Designing a minibinder against an Actinomycetota response regulator

The starting design is a 64-residue minibinder that lays four strands across a largely helical surface of its target, a two-component system response regulator from Actinomycetota. The target sequence may represent just one domain of the protein.

Target: MVREGLRRALETRQSFSIYEASSIDEARAQIARVNPNLLILDINLPDGSGLEIAQWVRSLSQSVAIVILTLNEKDEFVIAAMKAGASAFVNKSAPLADFLAAVDHALLSPATFSAQDLAGALNRKTETFGLSQRELQILATLHMGQPLKELSASLFISESTLKTHLNTIYRKLEVSNRTQAVKKAQQSGLSE

Starting design: MEITEREEYTYTADEDGETIEIITYTTIRDGNRTVDLEFRQRLREDRDGSRSFRISMRITITEN

A model of the two together, with the target as the first chain:
Amino acid sequence: MVREGLRRALETRQSFSIYEASSIDEARAQIARVNPNLLILDINLPDGSGLEIAQWVRSLSQSVAIVILTLNEKDEFVIAAMKAGASAFVNKSAPLADFLAAVDHALLSPATFSAQDLAGALNRKTETFGLSQRELQILATLHMGQPLKELSASLFISESTLKTHLNTIYRKLEVSNRTQAVKKAQQSGLSE
Amino acid sequence: MEITEREEYTYTADEDGETIEIITYTTIRDGNRTVDLEFRQRLREDRDGSRSFRISMRITITEN
């Protein structure tokens, strides 16, 4: 079922001729007939994945804006949407303003990809020992050998704050000191 | 103090597998001091299912 508020918002912002499809087969027929410059696709369709449509259209055109709109924000779907050549990935439960912004960006830059948490999705696909993005950033600097006072200054945090982060990092890595943390990070690809 | 941040990503695929890279650029300005952080996250997945993940950080400090 198409959300009435979403349709009205699109019609208000721009003169769109809106065409709807409820299956992959119907979508292929409509796309071939209409040659749209914007696709808004759900991943889950009765006869397969909407990402199949995205891949097909992207193989034919780099100028079509492709927005994936879905209730399911699992990391595997965000990454799959990027690989399919989508322009944006948006959760159906997101604020309407976020959806409209994603559509505007996709129309201006259809060959690029945007999603709210692509970095997080990538990190969760790999072994990061439960480290946060900030903790990974700090861990990646430790091999440089700077004294903690200098490192904290360059990261614009107090030395006390840096030590608190390090204690958390050591606990999550199950190590006791900086030398052990750097070694484990290098073995795991989390440091140079 | 002013902090700005942006992300760039690349995706490439070849006959042996695929690579995703995200670069997060952070600029911190405080007085006459500027710190630029470049954080790279790179995932390589080969067609045989092997994965390698690499991160790195570059810090550049400019003071006028």

Binder strand 1 and part of strand 2 rest near the target's Met82, Lys83, Phe113 and Leu118. Strands 3 and 4 cross the target from Leu122 to Thr141, and strand 4 also makes a backbone hydrogen bond to the target's Gly189. Several binder residues gather around the target's loop residue Phe156.

All structures here are predictions, and every effect on binding is computed from them, not measured. Each variant is made from, and compared with, the baseline, meaning the best design so far. Replacements are always in the binder.

1. Problem: What follows from Val35Met, Leu37Trp and Leu43Phe in strand 3, together with Arg51Ile in strand 4?

Solution: Computed binding goes up, and this variant becomes the baseline. Met35 keeps valine's contact with the target's Phe156 and reaches Ser154 too. Where Leu37 lay against the target's Leu155, Trp37 also covers Arg134 and Phe156 and hydrogen-bonds to the Ser154 backbone. Phe43 stays on the target's Leu122 and Thr126, exchanging Lys125 for Asn123. Ile51 gives up arginine's hydrogen bond to the backbone of the target's Lys125 and only grazes that region, but it removes a positive charge from beside the lysine. Broader packing and less repulsion are both plausible causes, and their shares cannot be separated.

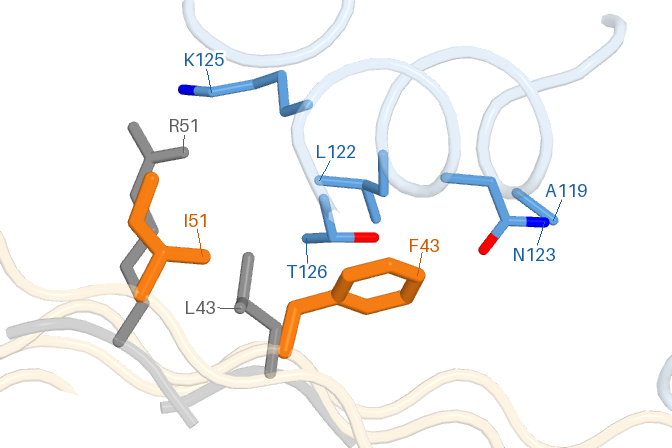
Leu43Phe and Arg51Ile near the target's Leu122, Asn123, Lys125 and Thr126, with old side chains gray, new ones orange and target residues blue. Only one of the repeated predictions is pictured each time, with dashes for its possible hydrogen bonds; some don't hold up in repeat predictions, and the text doesn't count them.

2. Problem: How does Met1His, in the loop at the binder's amino terminus, affect the design?

Solution: The predicted effect is positive, so His1 joins the baseline. Both methionine and histidine lie against the target's Phe156, and a hydrogen bond from the binder's Gln41 to the target's Gln133 disappears. A flat ring might suit the aromatic neighbor, but the contacts do not explain the gain.

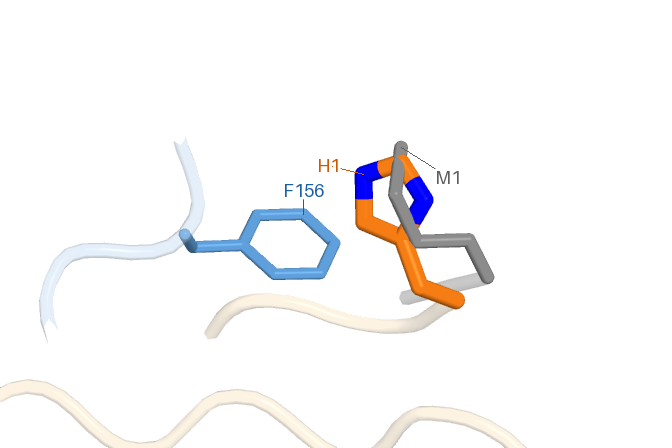
Met1His beside the target's Phe156.

3. Problem: What happens with Phe39Leu and Phe43Ser in strand 3, plus Phe53Ile and Arg54Ser in strand 4?

Solution: Computed binding goes down sharply, and the baseline stands. Phe39 sat on the target's Leu136 and Gln137, whereas leucine only brushes Gln133 and Gln137. Ser43 keeps the target's Leu122 but loses Asn123 and Thr126, and Ile53 keeps Thr126 and Leu190 but loses Thr128. Position 54 is at the fringe with either side chain. Removing three aromatic rings probably leaves too little surface buried, and new hydrogen bonds from the binder's Gln41 do not compensate.

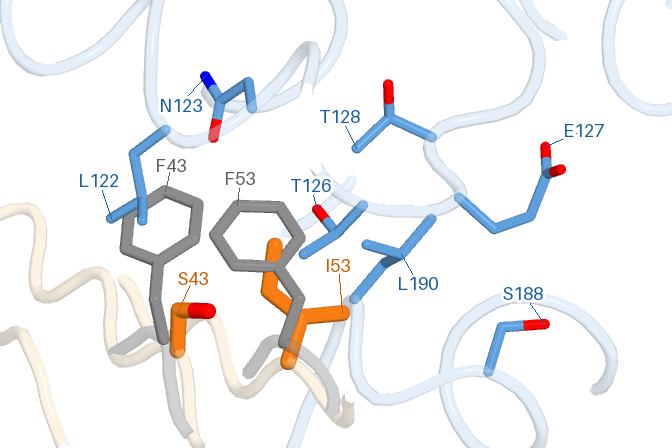
Phe53Ile and Phe43Ser near the target's Leu122, Asn123, Thr126, Thr128 and Leu190.

4. Problem: Where do Tyr11Phe and Ala13Arg in strand 1, combined with Glu45Val in strand 3, leave the design?

Solution: They raise computed binding, and all three are carried forward. Without its hydroxyl, the ring at position 11 keeps the target's Met82 and trades Lys83 for Thr112 and Phe113. Ala13 had no lasting contact, but the long Arg13 hydrogen-bonds to the Met82 backbone. Position 45 abandons a salt bridge with the target's Lys125, and valine instead settles against Met82 and Lys83. The binder's Asp46 also gains a backbone hydrogen bond to Lys83. A closer fit around Met82 may outweigh the lost salt bridge, though no single replacement can take the credit.

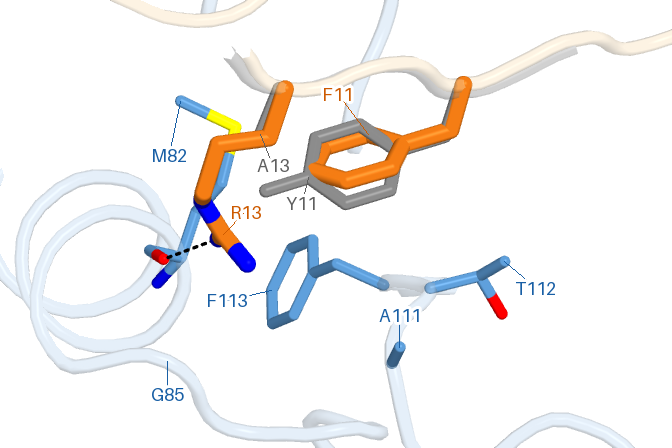
Tyr11Phe and Ala13Arg near the target's Met82, Thr112 and Phe113, with the old binder laid onto the new pose.

5. Problem: What is the result of Phe11Asp, Glu18Trp and Phe39Asp, in strands 1, 2 and 3 respectively?

Solution: The predicted effect is strongly negative, and the variant is dropped. No reliable complex emerges, so only the old contacts can guide an explanation. Phe11 lay against the target's Met82, Thr112 and Phe113, and Phe39 against Leu136 and Gln137. Aspartate is short, charged and costly to bury, which probably suits neither site. Tryptophan also cannot reproduce Glu18's salt bridge with the target's Lys83.

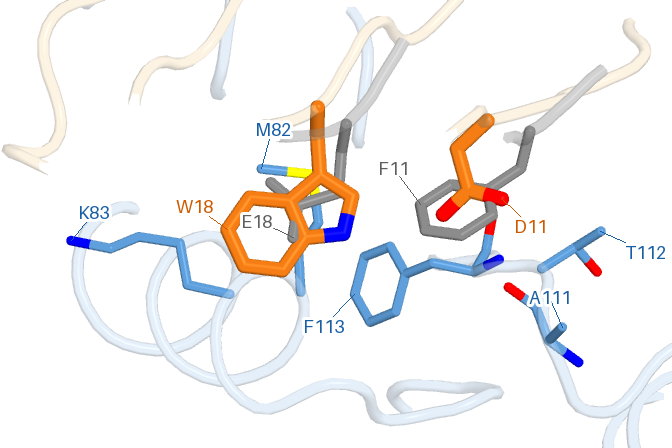
Phe11Asp and Glu18Trp with the target's Met82, Lys83, Thr112 and Phe113.

6. Problem: How does the design fare with Trp37Gln alone, in strand 3?

Solution: Computed binding goes down, so Trp37 stays. Glutamine preserves the hydrogen bond to the backbone of the target's Ser154 but loses the packing against Arg134, Leu155 and Phe156. Some strand 4 contacts rearrange as well. Since the hydrogen bond survives, tryptophan's value probably lies in its broad ring surface.

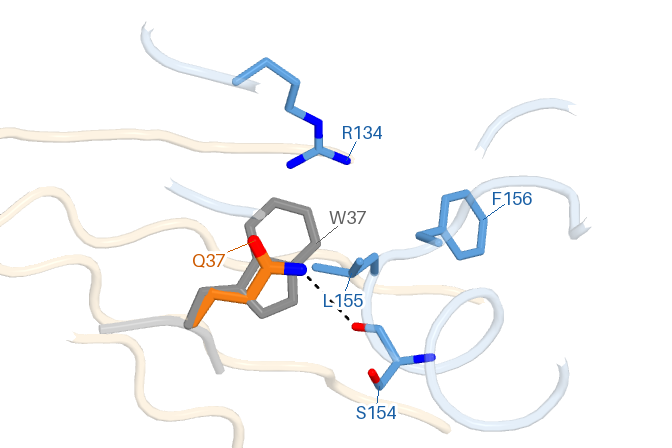
Trp37Gln among the target's Arg134, Ser154, Leu155 and Phe156.

7. Problem: What comes of Asp30Val in strand 2, Gln41Asn and Asp46Glu in strand 3, and Phe53Lys in strand 4?

Solution: A large fall in computed binding leaves the baseline in place. The binder shifts on the target. Phe53 lay among the target's Thr126, Thr128 and Leu190, but lysine merely skims Thr126. Glu46 lacks aspartate's backbone hydrogen bond to the target's Lys83, Asn41 loses glutamine's faint contacts, and Val30 still meets Phe156. Swapping a well-packed ring for a charge is a likely contributor, although the other replacements and the shift cloud the picture.

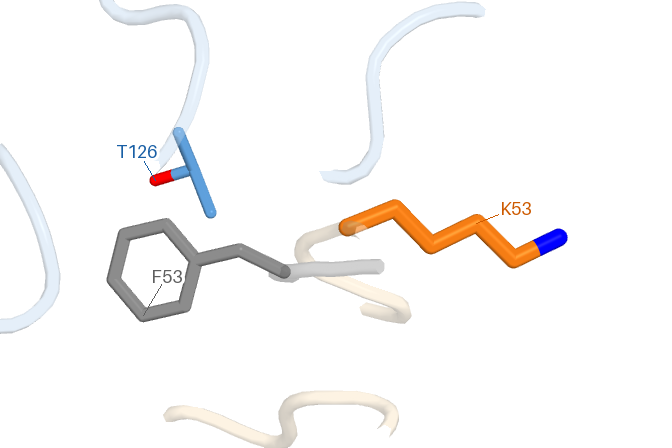
Phe53Lys beside the target's Thr126, with the old binder laid onto the new pose.

8. Problem: What does Tyr9Leu do in strand 1?

Solution: The predicted effect is about neutral, and the baseline keeps Tyr9. Tyrosine hydrogen-bonds to the backbone of the target's Phe113 and rests on Leu118, while leucine retains only a light touch on Leu118. Those contacts apparently add little, a reminder that a visible hydrogen bond need not be an important one.

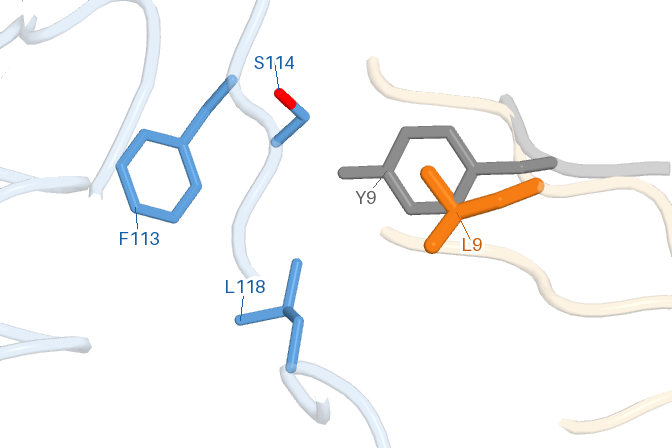
Tyr9Leu near the target's Phe113, Ser114 and Leu118.

9. Problem: What is the effect of Asp30Asn in strand 2?

Solution: Computed binding holds roughly level, and Asp30 remains. The two side chains are similar in shape, and both lie against the target's Phe156. The negative charge therefore seems unimportant here, as fits an uncharged partner.

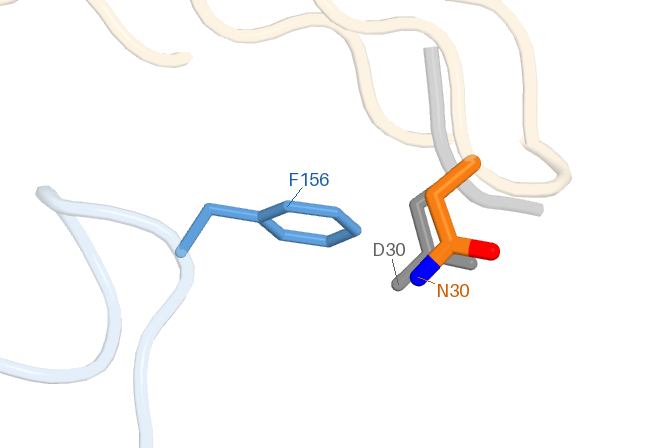
Asp30Asn beside the target's Phe156.

10. Problem: How do Asp30Glu in strand 2, Phe39Ser in strand 3, and Ile51Leu and Ile55Lys in strand 4 act together?

Solution: Their predicted effect is heavily negative, and none is kept. Ser39 makes no steady contact where phenylalanine covered the target's Leu136 and Gln137. Lys55 stays on the target's Ala140 and Leu190 and adds backbone hydrogen bonds to Ser191 and Glu192, but it too loses Leu136. Glu30 pulls back from the target's Phe156, and Leu51 loses Thr126. The extra backbone bonding apparently cannot make up for the lost packing, notably around Leu136.

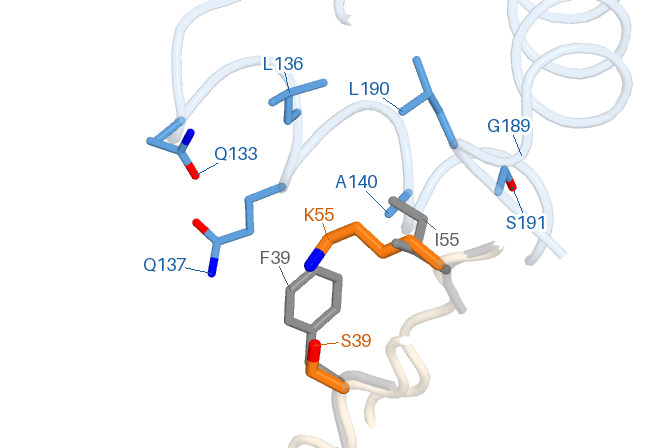
Ile55Lys and Phe39Ser near the target's Leu136, Gln137, Ala140, Gly189 and Leu190.

11. Problem: What happens when Phe39Leu, in strand 3, is the only replacement?

Solution: Computed binding goes down, and phenylalanine is retained. Leucine touches the target's Gln137 but no longer Leu136. The binder's Ile55 and Met57 also lose the target's Ala140, and its Trp37 loses Arg134. Being hydrophobic is seemingly not enough at position 39, where the larger ring may both fill the site and seat its neighbors. This replacement probably accounts for part of the loss in variant 3.

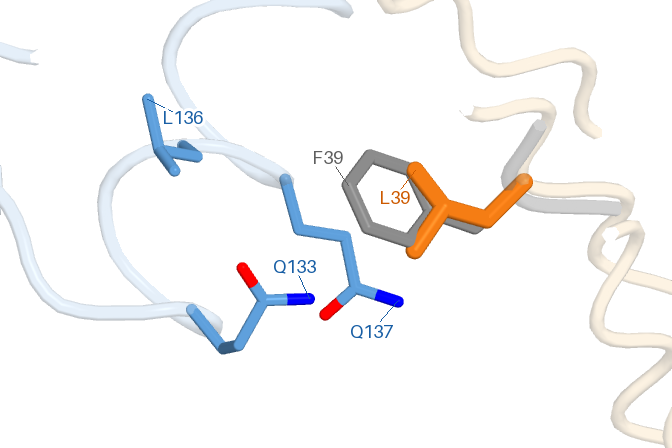
Phe39Leu near the target's Gln133, Leu136 and Gln137.

12. Problem: How does Met57Ile in strand 4 compare with the baseline?

Solution: The predicted effect is negative, so Met57 stays. Methionine spans the target's Gln137, Ala140 and Thr141. Isoleucine keeps the latter two but misses Gln137, and the binder's Ile59 loses the target's Leu155. A long, flexible side chain likely follows this helix better than a shorter, branched one.

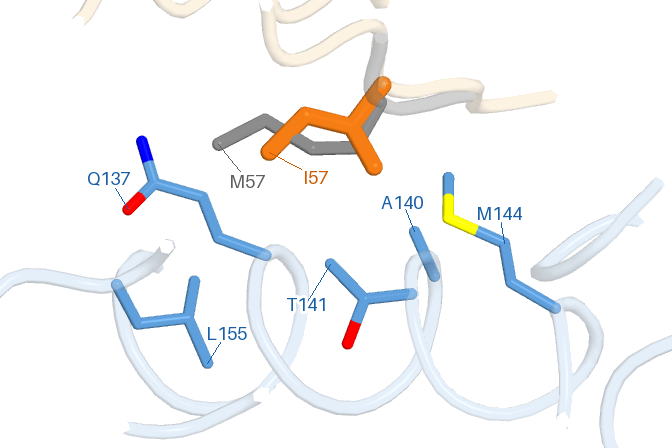
Met57Ile near the target's Gln137, Ala140, Thr141 and Leu155.

13. Problem: What results from Arg13Asp in strand 1, Phe39Met in strand 3 and Arg54Tyr in strand 4?

Solution: Computed binding drops steeply, and the baseline is unchanged. Asp13 cannot supply arginine's hydrogen bond to the backbone of the target's Met82, and the binder's Phe11 slips off Thr112 and Phe113. Met39, like leucine, keeps the target's Gln137 but loses Leu136. Tyr54 only skirts the loop around the target's Gly189, against which arginine had rested. The loss may reflect several regions loosening at once.

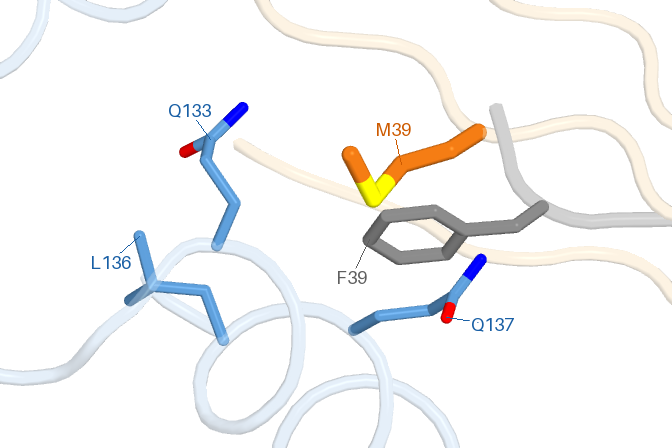
Phe39Met near the target's Gln133, Leu136 and Gln137.

14. Problem: How does the design respond to Glu18Leu, Ile20Glu and Ile22Gln in strand 2, with Phe39Gly in strand 3?

Solution: The predicted effect is severely negative, and the variant is set aside. The complex cannot be modelled with confidence, so the new contacts are unknown. Leucine cannot form Glu18's salt bridge with the target's Lys83. Glutamate brings a charge to where Ile20 lay among the target's Met82, Leu118 and Leu122, and glutamine replaces Ile22's nonpolar contact with Ala119. Glycine removes the side chain at position 39 altogether and tends to destabilize strands. Any of these could contribute.

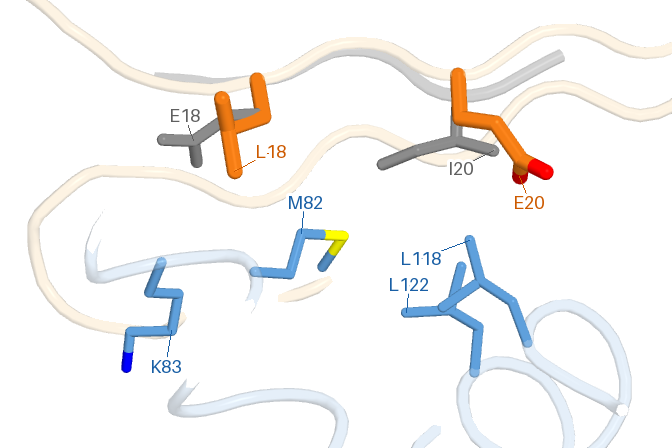
Ile20Glu and Glu18Leu with the target's Met82, Lys83, Leu118 and Leu122.

15. Problem: What does Phe11Arg do by itself in strand 1?

Solution: Computed binding goes down by a large margin, and Phe11 is kept. Arginine hydrogen-bonds to the backbones of the target's Ala86 and Ala111 and still touches Phe113, but it loses Met82 and Thr112. The binder's Tyr9 and Arg13 lose their hydrogen bonds, and Glu18 loses its salt bridge. The site seems to prefer an uncharged ring, and the new polar contacts do not repay the disruption nearby.

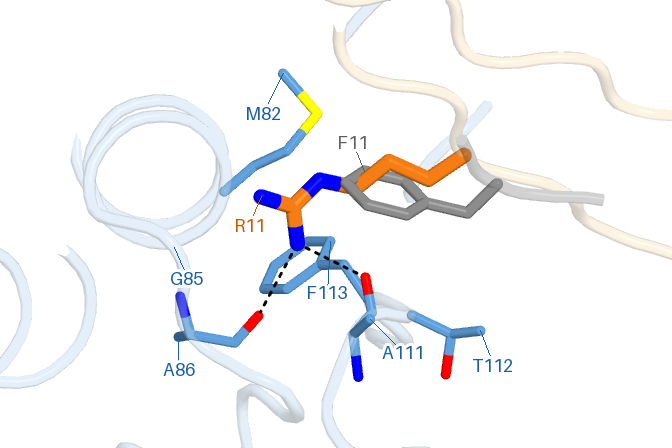
Phe11Arg among the target's Met82, Ala86, Ala111, Thr112 and Phe113.

The best design overall is variant 4, which carries Met1His, Tyr11Phe, Ala13Arg, Val35Met, Leu37Trp, Leu43Phe, Glu45Val and Arg51Ile. Its computed binding is far better than that of the starting design, and its interface is predicted with confidence.

Final design: HEITEREEYTFTRDEDGETIEIITYTTIRDGNRTMDWEFRQRFRVDRDGSISFRISMRITITEN

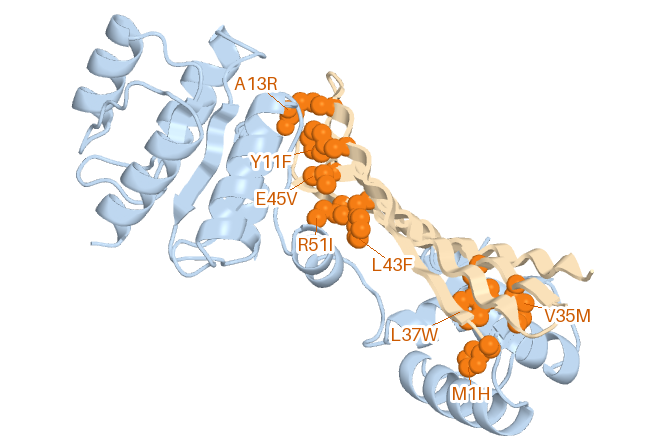
The whole final complex, with the target pale blue, the binder pale orange and the side chains that differ from the start shown as orange spheres.

For this target, the predictions favor large, uncharged side chains spread across the binder's strands. Single replacements give the clearest support for Phe11 against the target's Met82 and Phe113, Trp37 over Arg134, Leu155 and Phe156, Phe39 on Leu136 and Gln137, and the flexible Met57 along Gln137 to Thr141. His1 is preferred to methionine, for unclear reasons. Combined replacements suggest, less firmly, keeping rings at binder positions 43 and 53, nonpolar side chains at 20, 22, 35, 45, 51 and 55, and the polar contacts of Arg13 and Glu18. Position 9 tolerates leucine, and position 30 tolerates asparagine. The predictions argue against shrinking the main aromatic residues, putting charges into nonpolar patches, and giving up close packing for extra hydrogen bonds.